Target, a DUF3089 domain-containing protein from Bacteroides: MWYAERNDQGDGVDVFYIPSTWEFDWKTSDSLVSHYADPSLPEHRVHMETEMAKVTEYMASGNNFYSPHYRNITLDSWATFNEDTIARRYMDVSFKDVKAAFRHFLINYNQGRPFILAGFSQGGKSVVELMKHLSEEERKRMIATYVFGIQGYSC

Starting design, a 91-residue minibinder: MTREELLEYAIEMLRRMPEFFREMFEEFVERLREEGEDVEDVELENYQVLFNGEGELIMVQIIRFNANGGREVDVYKDSEEVEEAFLEIMR

Predicted structure:
């Protein structure tokens, strides 16, 4: 599921933006605790969409903007301050969604154009992880990365 | 777009990013306050990485904000230092 804004001419730079997490742990319909946002739920999409709209104001003028909804790990996951727990939850689910969305973007929308990777908070971590998986050809087309809001938080 | 135009675009975005980073940091801090968190020690790291359109790394900028209004900026442009900074980000 996608938030996308395209220029009229389709000839600008593509921005692939990975949004932050805004959800806390929550109970599913079968009363299990989930550590992941559910993009099928409108209430989980609205916070990401508000973020995406704000970022569009800064980054999308004259460009193509693409941002995936994904099963990000919850704020409670980060609040554990347990690196192994955070990494496991993130890598098992969230980064798989991010990788799949990025591959889908490259195949179906990017069409070999130059691109920018950008992300906030967990989305920033996602940009860093994606850069580890770029082919040489993809890296040559990546003109910049903008990673913001990564780890400095402490309780 | 030509390579020069791509670079000019990326530089213009880099100039705008400090204000954008500050706005996003302020929203993040406000969210934490609403949840009852102590924000006194919150610090966010932000990275800007620029390539020349041929896959060559030309700049890394690291900006740190804290909740007390403190701001630190490190810029790496020397070929050896820029690579070391990039590898640290990728760690």
């Amino acid at each position: 599921m996608w938030y996308a804004e395209r220029n009229d001419q389709g000839d600008g730079v593509d921005v692939f933006y990975i949004p932050s997490t805004w959800e806390f742990d929550w109970k599913t319909s079968d009363s299990l605790v989930s550590h992941y946002a559910d993009p099928s739920l409108p209430e989980h999409r609205v916070h990401m969409e508000t973020e995406m709209a704000k970022v569009t104001e800064y980054m999308a003028s004259g460009n193509n903007f693409y941002s995936p909804h994904y099963r990000n790990i919850t704020l409670d996951s980060w609040a554990t301050f347990n690196e192994d727990t955070i990494a496991r939850r993130y890598m098992d689910v969230s980064f798989k969604d991010v990788k799949a969305a990025f591959r889908h973007f490259l195949i179906n929308y990017n069409q070999g154009r130059p691109f920018i990777l950008a992300g906030f908070s967990q989305g920033g971590k996602s940009v860093v992880e994606l850069m580890k998986h770029l082919s040489e050809e993809e890296r040559k087309r990546m003109i910049a990365t903008y990673v913001f809001g990564i780890q400095g938080y402490s309780c | 777009m030509t390579r020069e135009e791509l670079l000019e675009y990326a530089i213009e975005m880099l100039r705008r990013m400090p204000e954008f980073f500050r706005e996003m940091f302020e929203e993040f801090v406000e969210r934490l306050r609403e949840e009852g968190e102590d924000v006194e020690d919150v610090e966010l790291e932000n990275y800007q990485v620029l390539f020349n359109g041929e896959g060559e790394l030309i700049m890394v900028q690291i900006i740190r904000f804290n909740a007390n209004g403190g701001r630190e900026v490190d810029v790496y442009k020397d070929s050896e230092e820029v690579e070391e900074a990039f590898l640290e980000i990728m760690r």

The site has two main parts. The binder's first helix lies across a largely hydrophobic surface that includes target Y58, M59, Y146 and F148, while its first strand pairs with the target backbone from T145 to G149. Its second helix also reaches target M131. All structures and binding outcomes here are computed predictions, not laboratory measurements. Each trial alters the working design, meaning the best binder so far.

## Trial 1: position 86

The replacement is F to Y at position 86, in the second helix, where the phenylalanine rests against target M131. The predicted hold on the target is tighter, and Y86 is kept.

The tyrosine only grazes target V128, but the binder shifts: its F21 reaches target G149 and I150, and its E45 pairs with the backbone of target Q151. The gain may come from this repositioning.

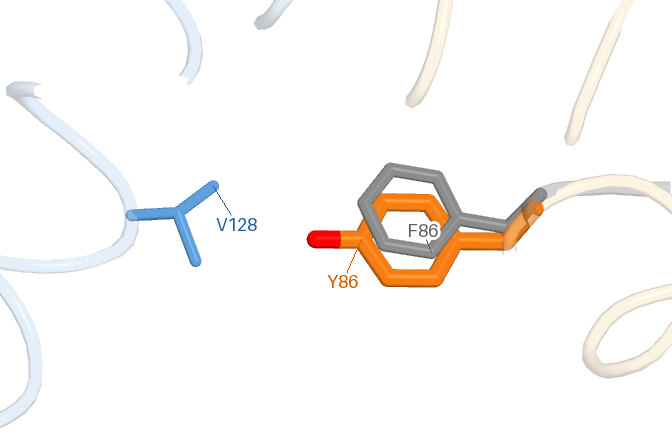
F to Y at position 86 near target V128, with the old binder overlaid on the new pose, the old side chain gray, the new orange and the target blue. In every panel, a dashed line is a polar contact in that particular model; only those that persist from model to model count as bonds in the text.

## Trial 2: position 13

Binder M13, in the first helix, touches target M59 and I116. Against the working design, M to L at position 13 likely loses on binding, and it is dropped.

The leucine meets target Y146 instead, and the binder moves, drawing its F21 away from target G149 and I150. With these neighbors, the shorter, branched side chain may seat the helix less well.

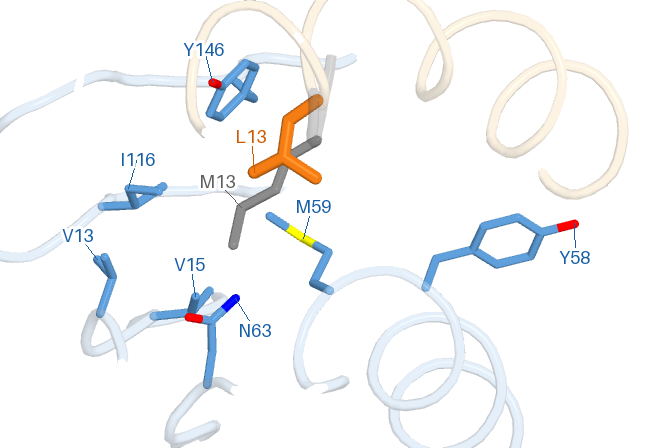
M to L at position 13, among target M59, I116 and Y146.

## Trial 3: positions 16, 20 and 49

This trial combines R to V at position 16, F to Y at position 20 and V to W at position 49. Binder R16 touches target Y58, binder F20 touches target K54, V55 and Y58, and binder V49 pairs with the backbone of target V147. Once the replacements are made, the modelled interaction is severely undermined, and none is kept.

Those contacts persist, and the tryptophan also leans on target V147, but binder F21 loses target G149 and I150. Extra bulk in the strand or a poorly placed hydroxyl could be responsible, though the contacts hardly explain so large a loss.

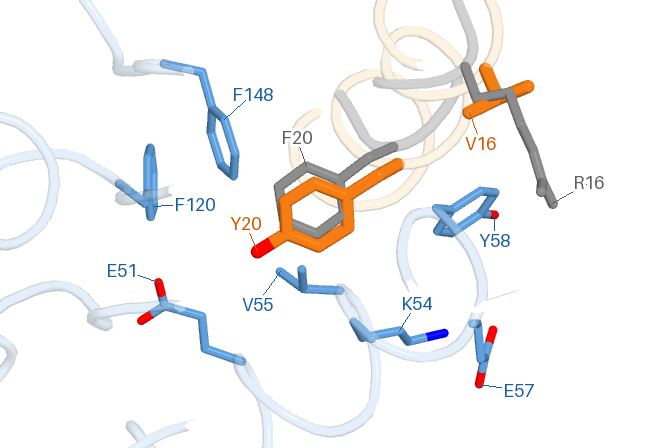
R to V at position 16 and F to Y at position 20, near target K54, V55 and Y58.

## Trial 4: positions 23, 53 and 54

The replacements are E to A at position 23, G to I at position 53 and E to Y at position 54. Binder E23 hydrogen bonds to target Y58, near the like-charged E57. In a binder loop, G53 pairs with the backbone of target I143, and E54 brushes target R139. The set is expected to weaken the complex greatly and is discarded.

None of the new residues holds a lasting contact, and the shifted binder loses backbone bonds to target Q151 and G152. Isoleucine may resist a loop shape that glycine allows, but the lost bond to target Y58 could also matter.

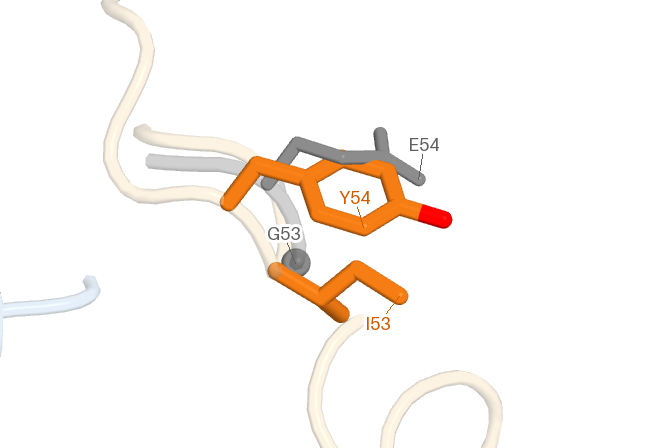
G to I at position 53 and E to Y at position 54, with the old binder overlaid and no target residue near enough to draw.

## Trial 5: position 46

Binder N46, in the strand, lightly touches target G149, I150 and Q151. Replacing N to A at position 46 weakens predicted affinity, so asparagine stays.

The alanine sits against target F148, but the pose changes, and binder F21 and L44 both lose target I150. Asparagine may help align this stretch despite its light contacts.

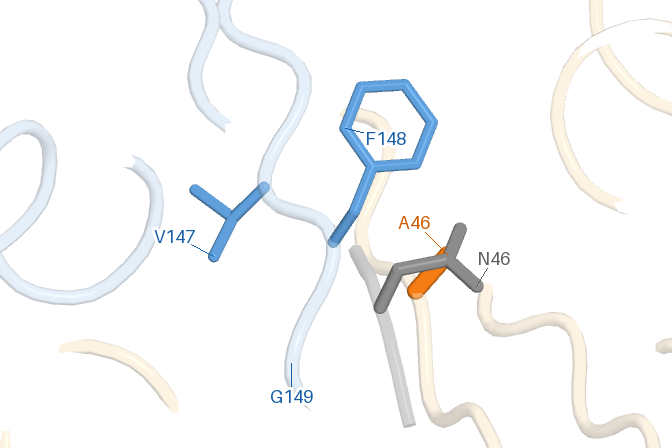
N to A at position 46 beside target V147, F148 and G149, with the old binder overlaid.

## Trial 6: positions 13, 14 and 48

Here M to L at position 13 accompanies L to F at position 14 and Q to M at position 48. Binder M13 touches target M59 and I116, while binder L14 and Q48 touch target Y146. The predicted hold is tighter, and all three enter the working design.

The leucine now contacts target M59 and Y146, the phenylalanine spans target Y146 and F148, and the methionine meets target F148. Fuller hydrophobic cover of these rings plausibly helps. Since L13 alone lost in trial 2, the benefit probably depends on one or both companions.

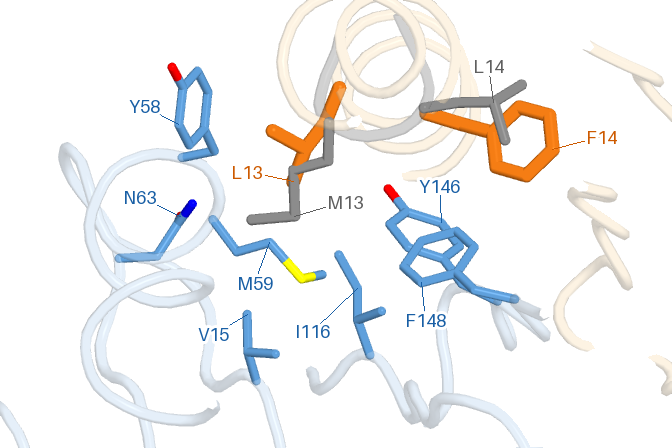
M to L at position 13 and L to F at position 14, near target M59, Y146 and F148.

## Trial 7: positions 3, 6 and 51

The replacements are R to Y at position 3, L to M at position 6 and F to N at position 51. The arginine bonds to the backbone of target K140, the leucine touches target P114 and I143, and the phenylalanine contacts target M131, T145 and V147. Against the working design, the set likely ties on binding and is not adopted.

In a shifted pose, the tyrosine meets target I143 and the methionine adds target V13. The asparagine pairs with the backbone of target I143 but lacks the former ring's packing. Gains and losses may cancel.

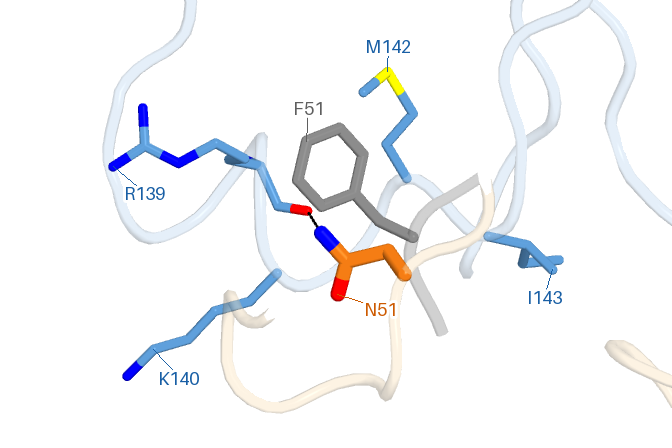
F to N at position 51 near target M142 and I143, with the old binder overlaid.

## Trial 8: positions 18, 43 and 79

This trial makes P to A at position 18, E to S at position 43 and S to P at position 79. Of the old residues, only E43 has a steady contact, a backbone bond to target S154. With these replacements, the modelled interaction is strengthened, and all are carried forward.

The alanine grazes target F148, the serine pairs with the backbone of target Q151, and the new proline makes no stable contact. The binder resettles, gaining hydrogen bonds to target M142 and Y146 while losing a salt bridge to target K54. Removing a proline may relax the first helix, although no trial isolates that effect.

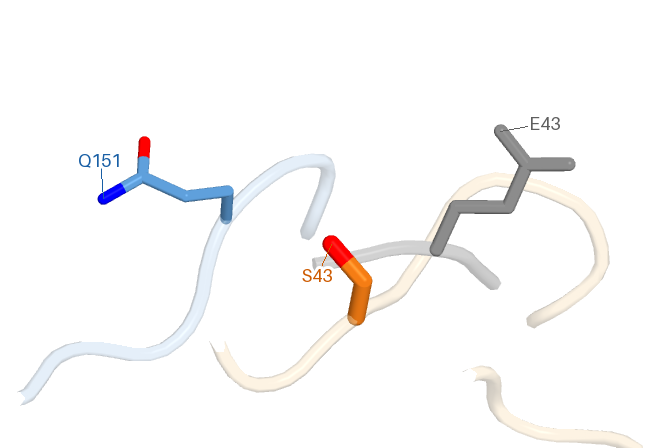
E to S at position 43 beside target Q151, with the old binder overlaid.

## Trial 9: positions 13, 14 and 17

The replacements are L to M at position 13, F to G at position 14 and M to A at position 17. Together the old side chains cover target M59, Y146 and F148. The combination is expected to weaken the complex and is set aside.

The new methionine reaches target V15, M59 and I116, and the alanine retains target M59 and F148, but the glycine scarcely meets target Y146. Loss of the aromatic ring is a plausible cause, along with glycine's tendency to destabilize helices.

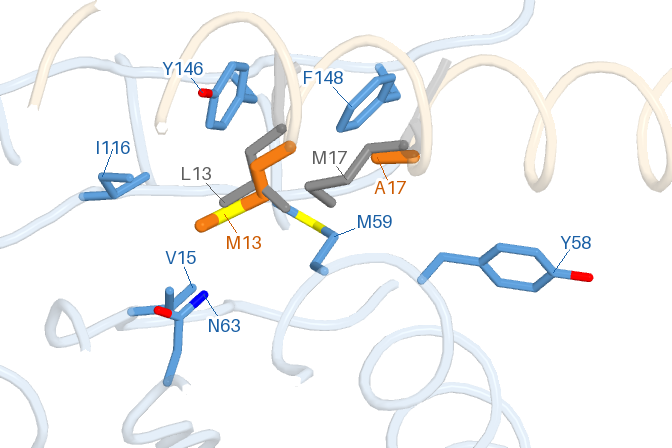
L to M at position 13 and M to A at position 17, near target M59, I116 and F148.

## Trial 10: position 20

Binder F20 lies against target K54, V55 and Y58. The replacement F to M at position 20 leaves predicted affinity about as it is, so F20 remains.

Methionine touches the same residues, suggesting that a flexible hydrophobic chain can stand in for the ring.

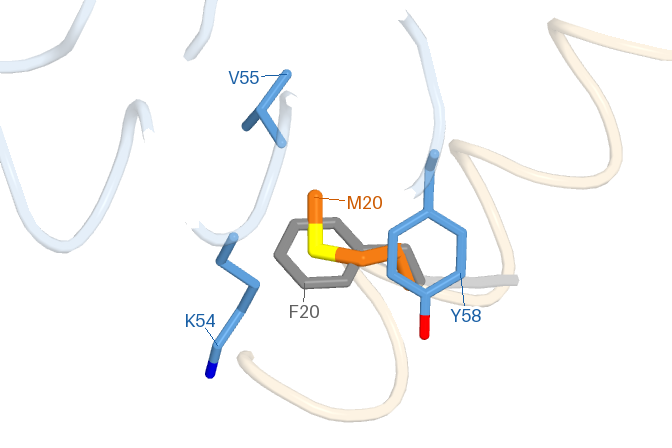
F to M at position 20, against target K54, V55 and Y58.

## Trial 11: position 49

The replacement is V to T at position 49, where the valine now pairs with the backbone of target T145. The predicted hold is neither tighter nor looser, and valine stays.

Threonine preserves the pairing and adds a hydrogen bond to the same residue. That bond may merely repay the cost of taking a hydroxyl out of water.

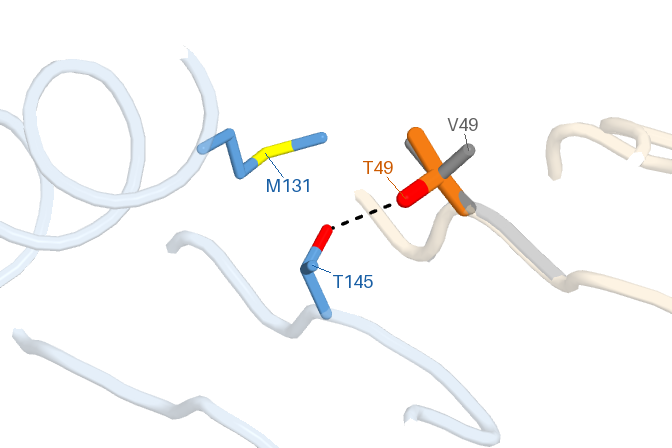
V to T at position 49, near target M131 and T145.

## Trial 12: position 54

Binder E54 makes only glancing contact with target K140. Against the working design, E to D at position 54 likely ties on binding and is not kept.

Aspartate brushes the same lysine. With the charge unchanged and the contact marginal, side chain length probably matters little.

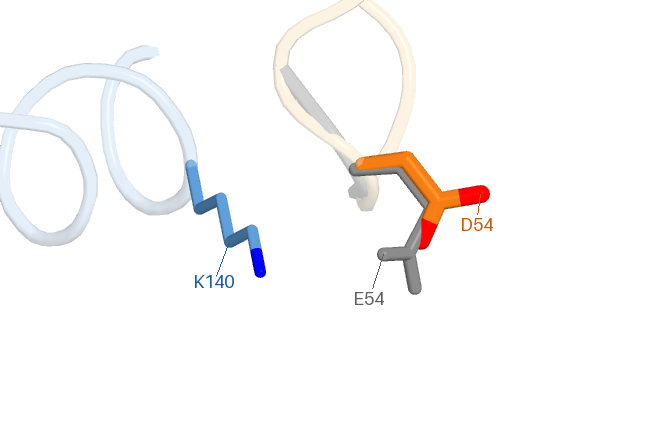
E to D at position 54, near target K140.

## Trial 13: position 48

Binder M48 now rests on target Y146. Once M to Q at position 48 restores the starting residue, the modelled interaction is preserved, and the working design retains M48.

Glutamine lies against the same ring, so either chain seems adequate. This points toward binder F14 as the more important companion in trial 6, although the pose has since changed.

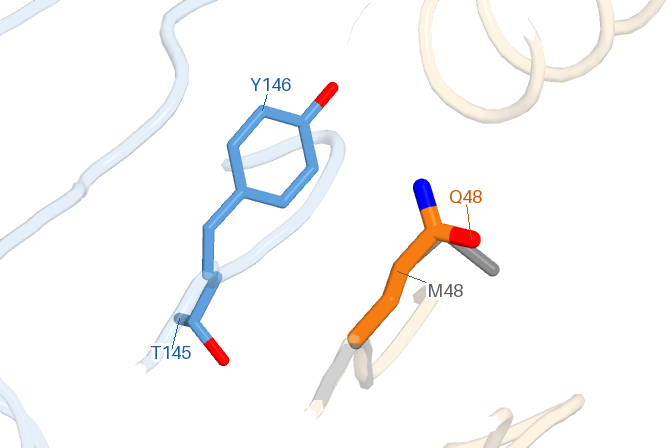
M to Q at position 48, beside target T145 and Y146.

## Trial 14: positions 41, 45 and 50

This trial combines D to V at position 41, E to D at position 45 and L to W at position 50. The old aspartate skims target Q151 and G152, and the leucine skims target I143 and A144. The glutamate pairs with the backbone of target G149 and leans on target Q151. The set is expected to weaken the complex and is rejected.

Locally, contacts grow: valine meets target Q151 and Y153, tryptophan presses on target I143 and A144, and the new aspartate trades its packing for a backbone bond to target I150. However, the binder shifts, its R3 losing bonds to target K140 and M142 and its L6 leaving target P114. These distant losses may outweigh the local gains.

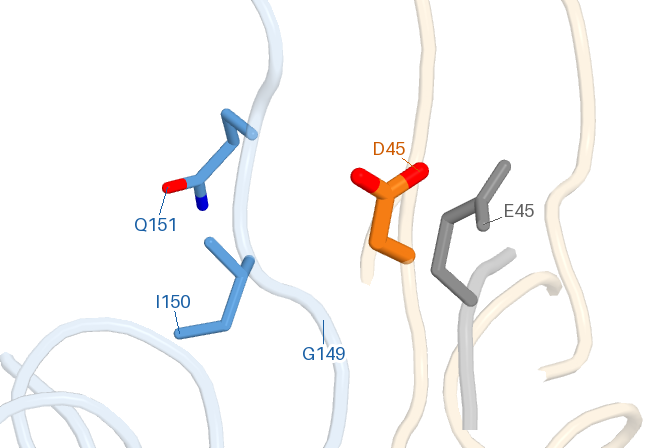
E to D at position 45, beside target G149, I150 and Q151.

## Trial 15: positions 13, 28 and 86

The replacements are L to F at position 13, F to W at position 28 and Y to W at position 86. The old residues touch, respectively, target M59 and Y146, target I150 and Y153, and target M131. The set leaves predicted affinity essentially unchanged, and the working design stands.

All those contacts survive, and binder F13 adds target V15. These positions appear to accommodate larger rings without a net benefit.

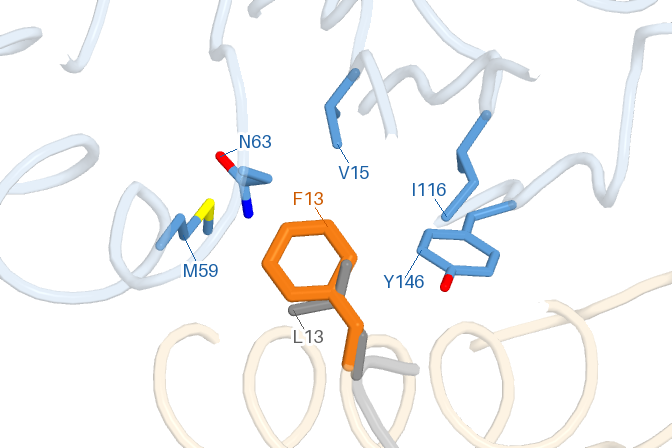
L to F at position 13, among target V15, M59 and Y146.

## The resulting design and what the target wants

The best design comes from trial 8 and is predicted to bind far better than the start, with a confidently modelled interface. It carries Y86 from trial 1, L13, F14 and M48 from trial 6, and A18, S43 and P79 from trial 8.

Final sequence: MTREELLEYAIELFRRMAEFFREMFEEFVERLREEGEDVEDVSLENYMVLFNGEGELIMVQIIRFNANGGREVDVYKDPEEVEEAYLEIMR

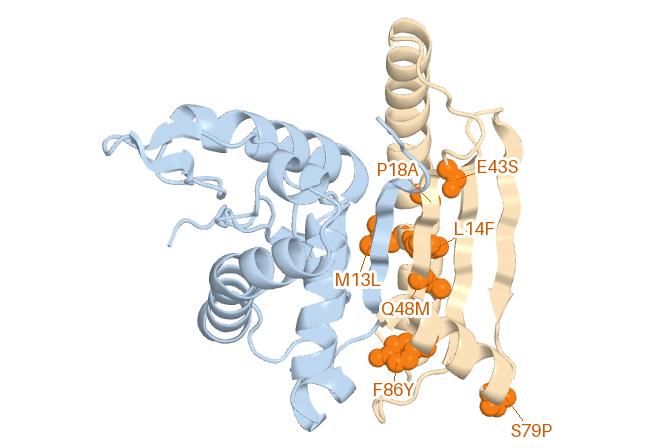
The final complex, with the target pale blue, the binder pale orange and side chains that differ from the start as orange spheres.

The predictions favor a first helix with a continuous hydrophobic face. Binder L13, F14 and M17 cover target M59, Y146 and F148, with an aromatic ring at position 14 a likely contributor. Binder F21, M24, F25 and F28 extend that face toward target F120, I150 and Y153, and position 20 accepts phenylalanine or methionine.

They also favor a binder strand whose positions 43, 45, 47, 49 and 51 pair with the target backbone from Q151 to I143. Within it, asparagine is preferred to alanine at position 46, while positions 48 and 49 tolerate polar residues of similar size. In the second helix, tyrosine is preferred to phenylalanine at position 86.

The combinations to avoid, by these predictions, strip side chains from positions 14 and 17, put tryptophan at 49 or 50, or replace binder E23 and G53, though none of these changes is tested alone. Added local contact is no guarantee of improvement, especially when it displaces the rest of the binder.